An arginine on a surface loop is the landmark of this site on a serine/threonine protein kinase from Mycolicibacterium insubricum, and the starting nanobody meets it with both CDR1 and CDR3. Every structure and binding outcome here is computed rather than measured.

Target sequence: MLPPGIDGNGCAPDTAGSTQPSIVCKGSGTAGDPSRLTLTGAGDKAGLDAAFNQVVNRTKVVLCPGNIQSPGPWRRSAAPQVSAGTLMCGWQDKTPVVAWTDESRLLVVVAEGAPGVDALTALYRWWTTHS

Starting nanobody: DVQLVESGGGLVQAGGSLGLSCAASGTLSSDYSMGWYRQAPGKQREMVATSTSSGSTNYADSAKGRFTISRDNAKNTVYLQMNSLKPEDTAVYYCNYAAGLSPEDASNYWGQGTQVTVSS

Computed backbone of the complex, before any changes:
Amino acid sequence: MLPPGIDGNGCAPDTAGSTQPSIVCKGSGTAGDPSRLTLTGAGDKAGLDAAFNQVVNRTKVVLCPGNIQSPGPWRRSAAPQVSAGTLMCGWQDKTPVVAWTDESRLLVVVAEGAPGVDALTALYRWWTTHS
Amino acid sequence: DVQLVESGGGLVQAGGSLGLSCAASGTLSSDYSMGWYRQAPGKQREMVATSTSSGSTNYADSAKGRFTISRDNAKNTVYLQMNSLKPEDTAVYYCNYAAGLSPEDASNYWGQGTQVTVSS
Repeated sequence: MLPPGIDGNGCAPDTAGSTQPSIVCKGSGTAGDPSRLTLTGAGDKAGLDAAFNQVVNRTKVVLCPGNIQSPGPWRRSAAPQVSAGTLMCGWQDKTPVVAWTDESRLLVVVAEGAPGVDALTALYRWWTTHS
Repeated sequence: DVQLVESGGGLVQAGGSLGLSCAASGTLSSDYSMGWYRQAPGKQREMVATSTSSGSTNYADSAKGRFTISRDNAKNTVYLQMNSLKPEDTAVYYCNYAAGLSPEDASNYWGQGTQVTVSS
């Protein structure tokens, strides 16, 4: 269920002012892995889109590494004919962010990395192997 | 393969309007997103507006209220109406097509760009 490198013991419900069910997970500490992962559930597609837009609105959105559309569609390798959701790359202040929706599970996932040179690229590479 | 043909760029005075169009051809997915990005000299390419095949749109803050993206799915063409143009809007505008990104399939294409210059 959780992405590799994130175990359930490092996850806790987010009770700080959230109106949507959220879980916050700490990263493994491995270089290139996210330092923090936030999973937010939605009740339907409209709620999913609204939750994702809130993340986008607080993010300085940039193209994903390789000049890839952001926000833009993403697809699973196992089901390449169907969009799996929307992916966005960006920065929240100095923190690199890769965020995406998983429409089949009605989840918004926000991965935050440590600041640094090439930090967004490292976080994006993590995403390509864990989504 | 997908080819994108932009048109409609040019020189316009501040406060003026300009319309861009971009037609997609080739092997198109049934579900794709098209949009407009721009790049000023020495700056990163940034999103202006995108439109999905289902009709969802996204706008950069700098475009909201001034630019309108629209789409003709029968012609696989996306349009950007730009009003109240400012010198800060001067850039090369790129059409973008994206059908979905996975580790094995990066269906993401760019046009060659069209210059928009807004004189003060």

Numbering runs sequentially along each chain, with no antibody scheme. The landmark is target Arg75, while framework residues Tyr37, Arg45 and Trp110 of the nanobody gather around target Leu63.

The first step combines D31G, N96S and G100R. Binder Asp31 hydrogen bonds through its backbone to target Arg75, Asn96 bonds to target Gln69, and Gly100 grazes target Pro73, Trp74 and Arg75. The variant is predicted to bind worse. It has no reliable pose, though a lost Gln69 bond or crowding at binder position 100 could be responsible.

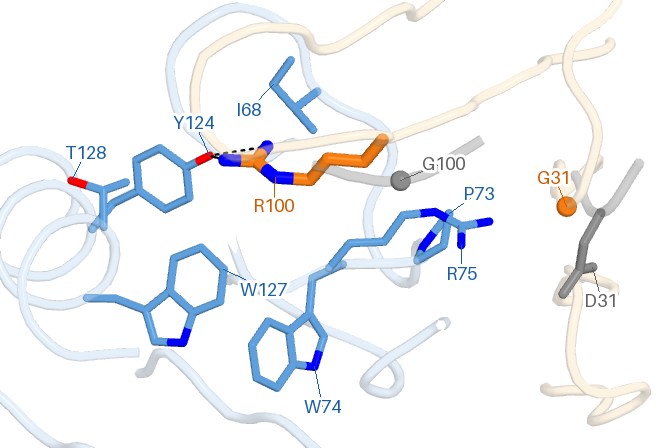
G100R and D31G near target Pro73, Trp74 and Arg75, with old side chains gray, new ones orange and target residues blue. Each close-up shows one of several predicted models, with close polar atoms joined by dashes; the description keeps to bonds found in a majority of the models.

Next come S102G and P103I. Binder Ser102 brushes target Arg75, Arg76 and Ser77, and Pro103 brushes target Ser77 and Thr128. Predicted binding is worse, and the placement is uncertain. Adding glycine while removing proline may leave CDR3 too flexible.

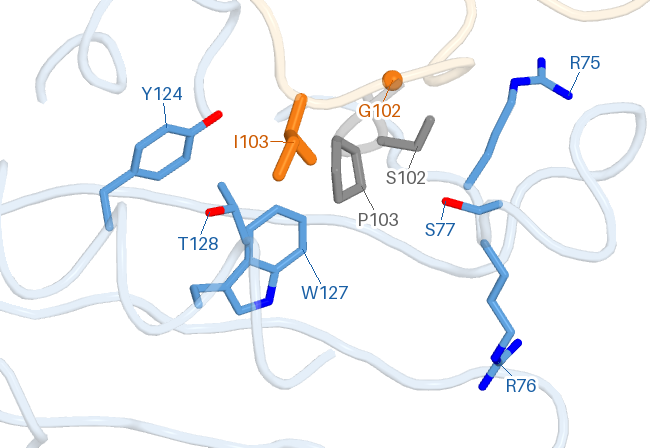
P103I and S102G, overlaid on the earlier pose, beside target Arg75, Ser77 and Thr128.

S33T, A99F and G100T alter binder Gly100 along with Ser33, which bonds to target Gln69 and rests on Pro73, and Ala99, whose backbone bonds to target Arg75. This set is predicted to bind worse than the start. No dependable complex emerges, perhaps because each swap adds bulk close to the target loop.

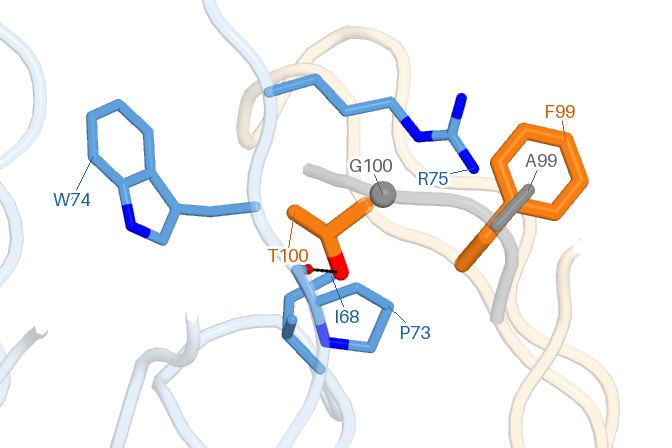
G100T and A99F with target Ile68, Pro73, Trp74 and Arg75.

A99R, G100L and L101P rewrite the same CDR3 stretch. Binder Leu101 lies against target Ile68, Tyr124 and Trp127 and pairs backbone to backbone with target Pro73 and Arg75. The prediction is for worse binding, with no settled pose. Proline lacks a backbone NH and could break that pairing, although the other swaps may also hurt.

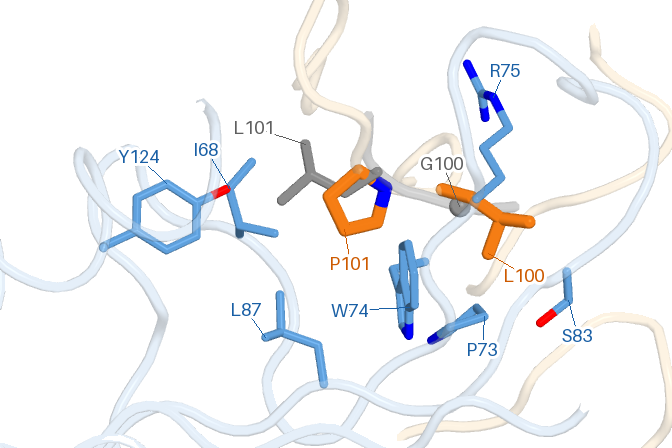
L101P and G100L among target Ile68, Pro73, Arg75 and Tyr124.

L101H and S102W replace that leucine and the lightly touching serine beside it. This pair is also predicted to bind worse, and its contacts cannot be trusted. A polar histidine may suit the hydrophobic patch poorly, or tryptophan may be too large.

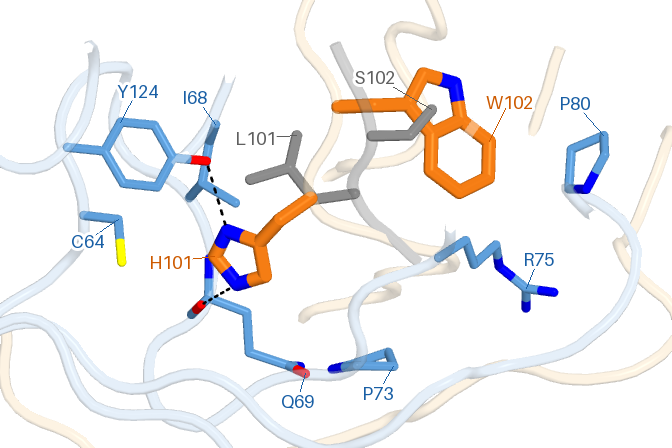
L101H and S102W with target Ile68, Pro73, Arg75 and Tyr124.

The next step tries S29R, N96L and S102A. Binder Ser29 and Ser102 both skim target Arg75, while Asn96 bonds to target Gln69. Modelled binding falls below the start, without a clear pose. Leucine cannot keep the side-chain bond, and the new arginine might repel target Arg75.

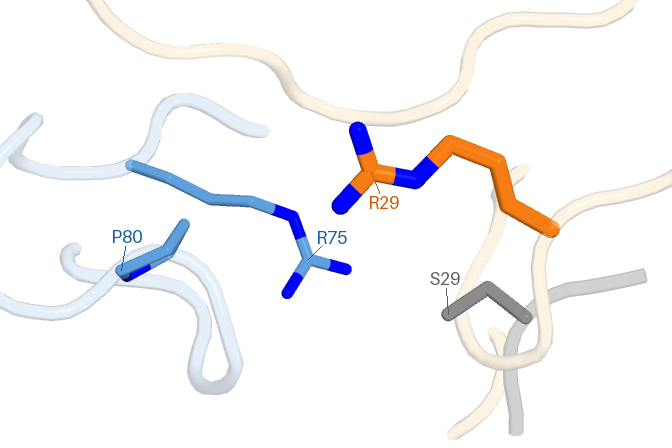
S29R beside target Arg75 and Pro80.

S33N and N108G both change partners of target Gln69. Binder Asn108 also bonds to the backbone of target Asn67 and leans on Ile68. The variant is predicted to bind worse and cannot be placed reliably. Glycine removes the amide that made those bonds, which is one plausible cause.

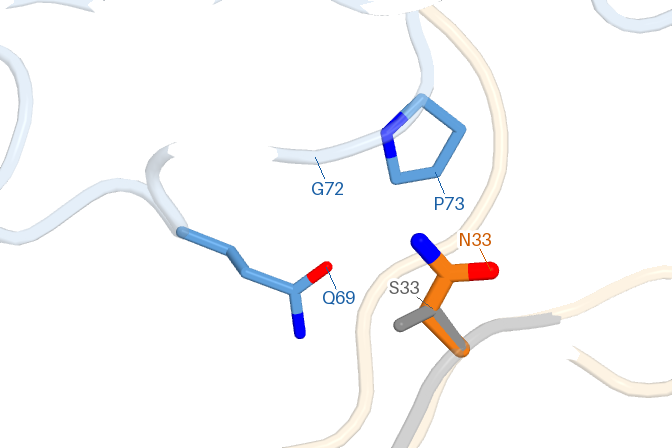
S33N, overlaid on the earlier pose, with target Gln69, Gly72 and Pro73.

N58Y, L101V and S102T follow, still on the starting design. Binder Asn58 only grazes target Asn53, Leu101 occupies the hydrophobic patch, and Ser102 sits loosely by target Arg75. This combination is predicted to bind far better and becomes the best design so far.

Binder Tyr58 now lies on target Val56 and Pro71. Val101 keeps the backbone pairing and the contact with target Trp127, and Thr102 presses against target Arg75. The ring probably covers nonpolar surface that asparagine misses, while beta-branched valine and threonine may favor an extended backbone suited to pairing. The gain cannot be assigned to any one swap.

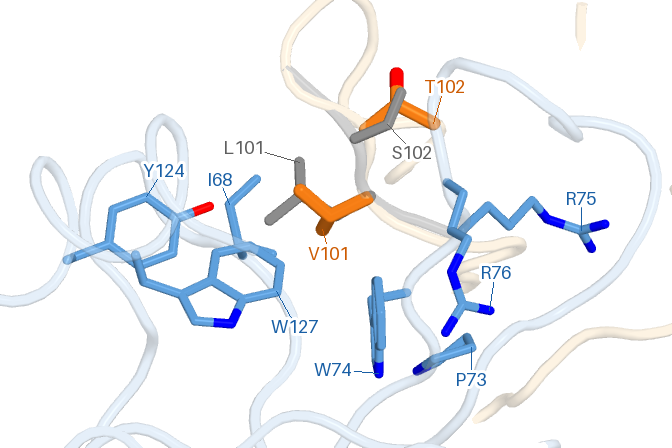
L101V and S102T with target Pro73, Arg75 and Trp127.

On that background come S33E and N108D. Binder Ser33 and Asn108 both still hydrogen bond to target Gln69. Predicted binding is far worse, and no convincing pose remains. Partly burying carboxylates here is likely costly, and aspartate cannot donate a hydrogen bond to a backbone carbonyl as asparagine can.

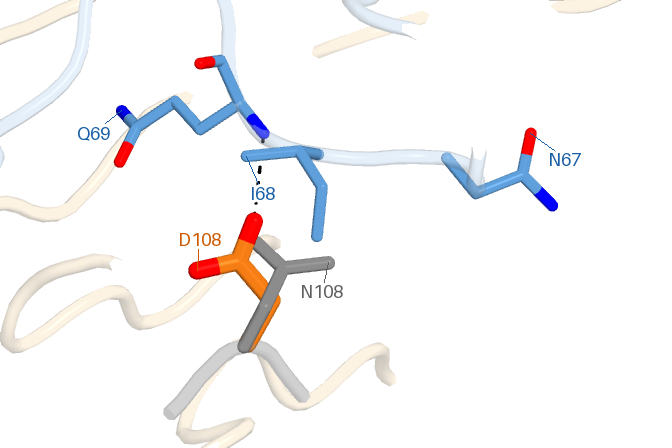
N108D beside target Asn67, Ile68 and Gln69.

Y58W, Y97F and G100S change binder Tyr58, resting on target Val56 and Pro71, Tyr97, grazing target Gln69, and Gly100, skimming target Pro73 to Arg75. The result is predicted to bind far worse than the best design so far.

Yet binder Trp58 adds target Phe52 and Asn53, and Ser100 meets target Pro73 and bonds through its backbone to Arg75. Binder Met47 and Lys64 reach target Pro71 and Asn57 respectively, while Phe97 has no lasting contact. These contacts do not explain the loss.

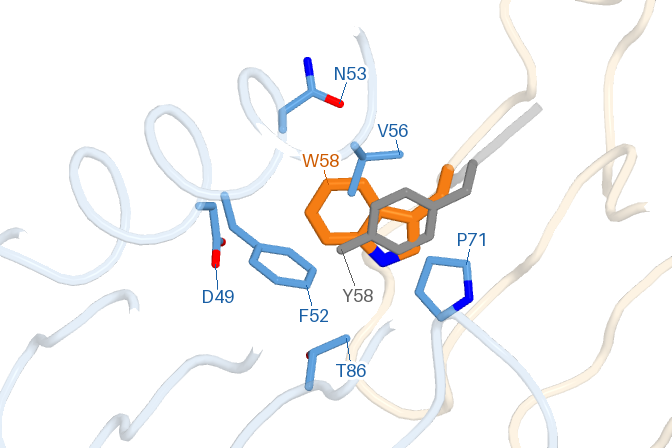
Y58W among target Phe52, Asn53, Val56 and Pro71.

S29L and A99G both concern target Arg75, which hydrogen bonds with binder Ser29 and the backbone of Ala99. The pair is predicted to bind better and is carried forward.

Binder Leu29 now lies against the arginine, and Gly99 keeps its backbone bond. Binder Ser30 gains bonds to target Arg75 and the Gln81 backbone, while Asn96 loses its packing against target Gln69. Leucine may suit the arginine's aliphatic stem, and glycine may let CDR3 settle more easily.

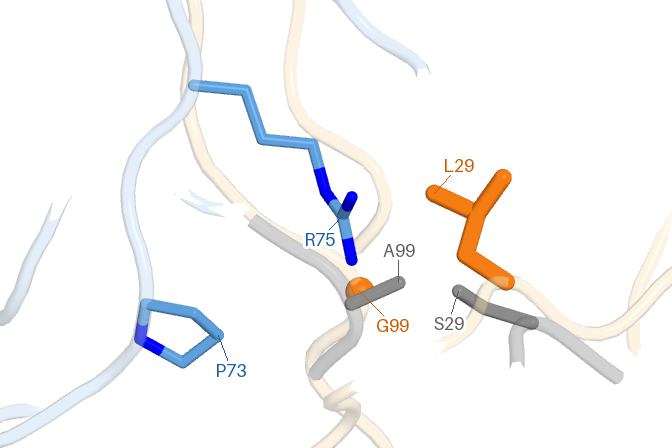
A99G and S29L with target Pro73 and Arg75.

S30Y, S33K and V101T replace that newly engaged binder Ser30, the Ser33 bonded to target Gln69, and the Val101 resting on target Ile68 and Trp127. Binding is predicted to be far worse, with no trustworthy pose. Lysine may be too long for its spot, and threonine brings a hydroxyl to a nonpolar surface.

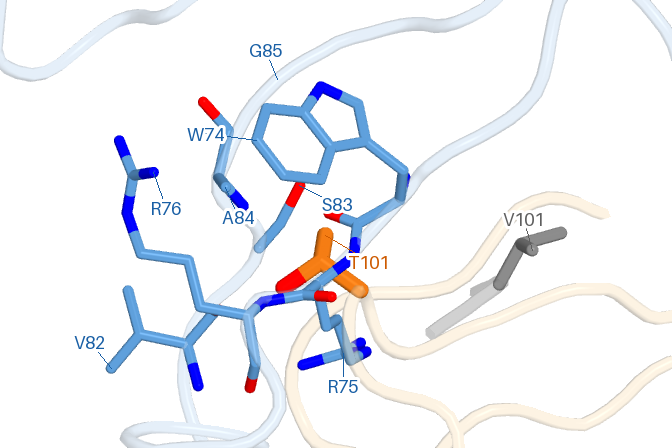
V101T, overlaid on the earlier pose, with target Trp74, Arg75 and Val82.

Y58F, G100R and E104I are tried next. Binder Tyr58 touches target Pro71, Gly100 still skims the target loop, and Glu104 bonds to target Ser77. This variant is predicted to bind far worse, and its position is unresolved. Crowding by arginine or loss of the Ser77 bond could account for it, and the tyrosine hydroxyl's role cannot be separated out.

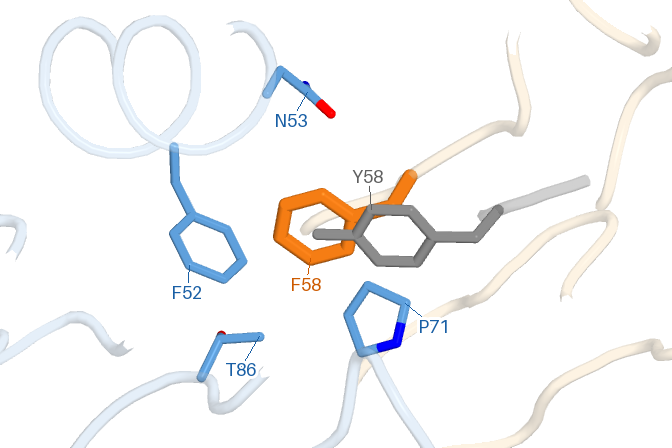
Y58F near target Phe52, Asn53, Pro71 and Thr86.

S30R and S33G exchange binder Ser30, bonded to target Arg75 and Gln81, and Ser33, in contact with target Gln69 and Pro73. Better binding is predicted, so both swaps stay.

Binder Arg30 keeps the backbone bond to target Arg75 but drops Gln81, and Gly33 holds target Gln69 through its backbone. Elsewhere, binder Asp31 bonds to the target Ser83 backbone, Met47 meets target Val61, and Ser56 bonds to target Asp49, while Val101 leaves target Ile68. Removing the side chain at position 33 may allow the nanobody to reseat a little.

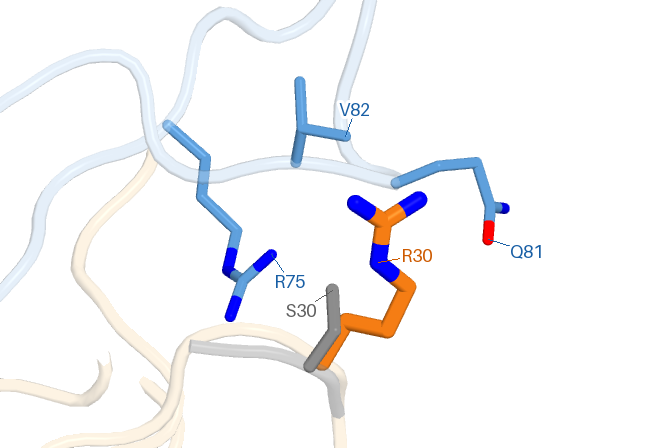
S30R with target Arg75, Gln81 and Val82.

R30Y and E104A act on binder Arg30, with its backbone bond to target Arg75, and Glu104, bonded to target Ser77. The pair is predicted to bind worse. Binder Tyr30 keeps the backbone bond and Asp31 gains one to the same arginine, but Ala104 makes no stable contact. The missing Ser77 bond is a reasonable suspect.

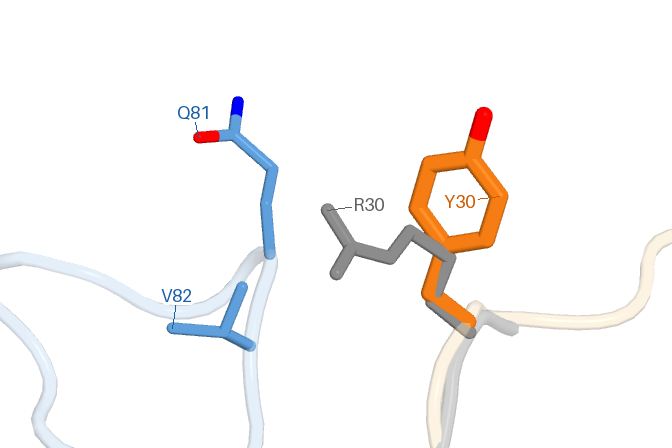
R30Y beside target Gln81 and Val82.

T52S and V101I change binder Thr52, which grazes target Thr86, and Val101, which pairs with the target backbone and rests on target Leu87 and Trp127. Predicted binding is about the same, and neither swap is kept. Binder Ser52 has no steady partner and Ile101 only brushes target Arg75, so the contacts do not explain the tie.

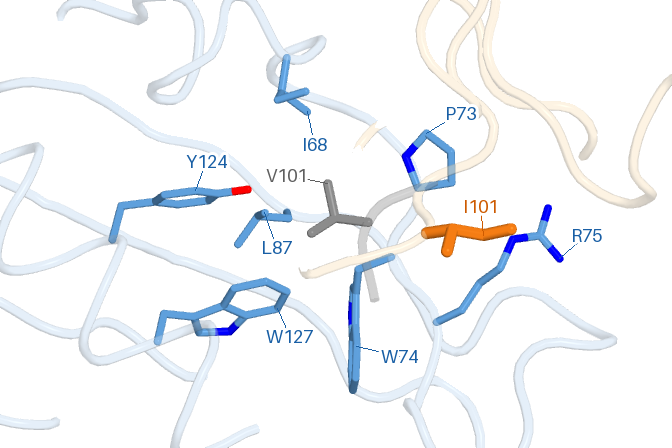
V101I among target Pro73, Arg75, Leu87 and Trp127.

The best design overall carries S29L, S30R, S33G, N58Y, A99G, L101V and S102T. It is predicted to bind far better than the start, with a confidently modelled interface.

Final nanobody: DVQLVESGGGLVQAGGSLGLSCAASGTLLRDYGMGWYRQAPGKQREMVATSTSSGSTYYADSAKGRFTISRDNAKNTVYLQMNSLKPEDTAVYYCNYAGGVTPEDASNYWGQGTQVTVSS

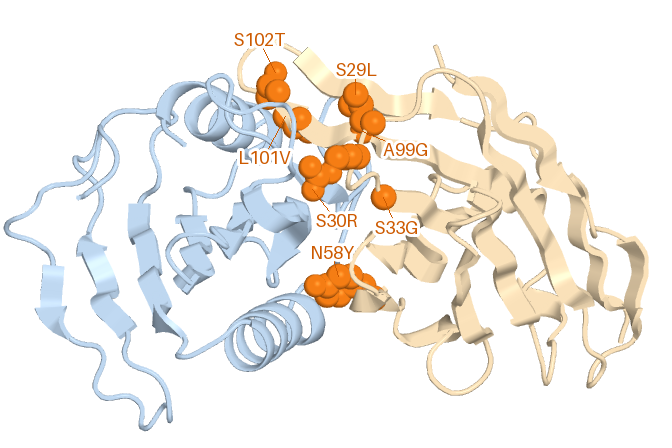
The whole final complex, with the target pale blue, the binder pale orange and side chains that differ from the start as orange spheres.

For this target, the predictions favor a CDR3 whose backbone pairs with target Pro73 and Arg75. On the binder, that goes with glycines at 99 and 100, an aliphatic residue such as valine at 101 facing target Trp127, and Thr102 and Leu29 against the arginine. They also favor Tyr58 over target Phe52, Val56 and Pro71, Glu104 bonded to target Ser77, and a tiny residue at 33. Neutral amides at 96 and 108 serve the target's Asn67 to Gln69 stretch. The framework contacts around target Leu63 persist, though no swap tests them.

The predictions lean against enlarging binder positions 33, 99 or 100, placing charges beside target Gln69, putting proline or polar side chains at 101, and removing Glu104. Each of those warnings comes from combined swaps, so treat it as a pattern rather than an isolated effect.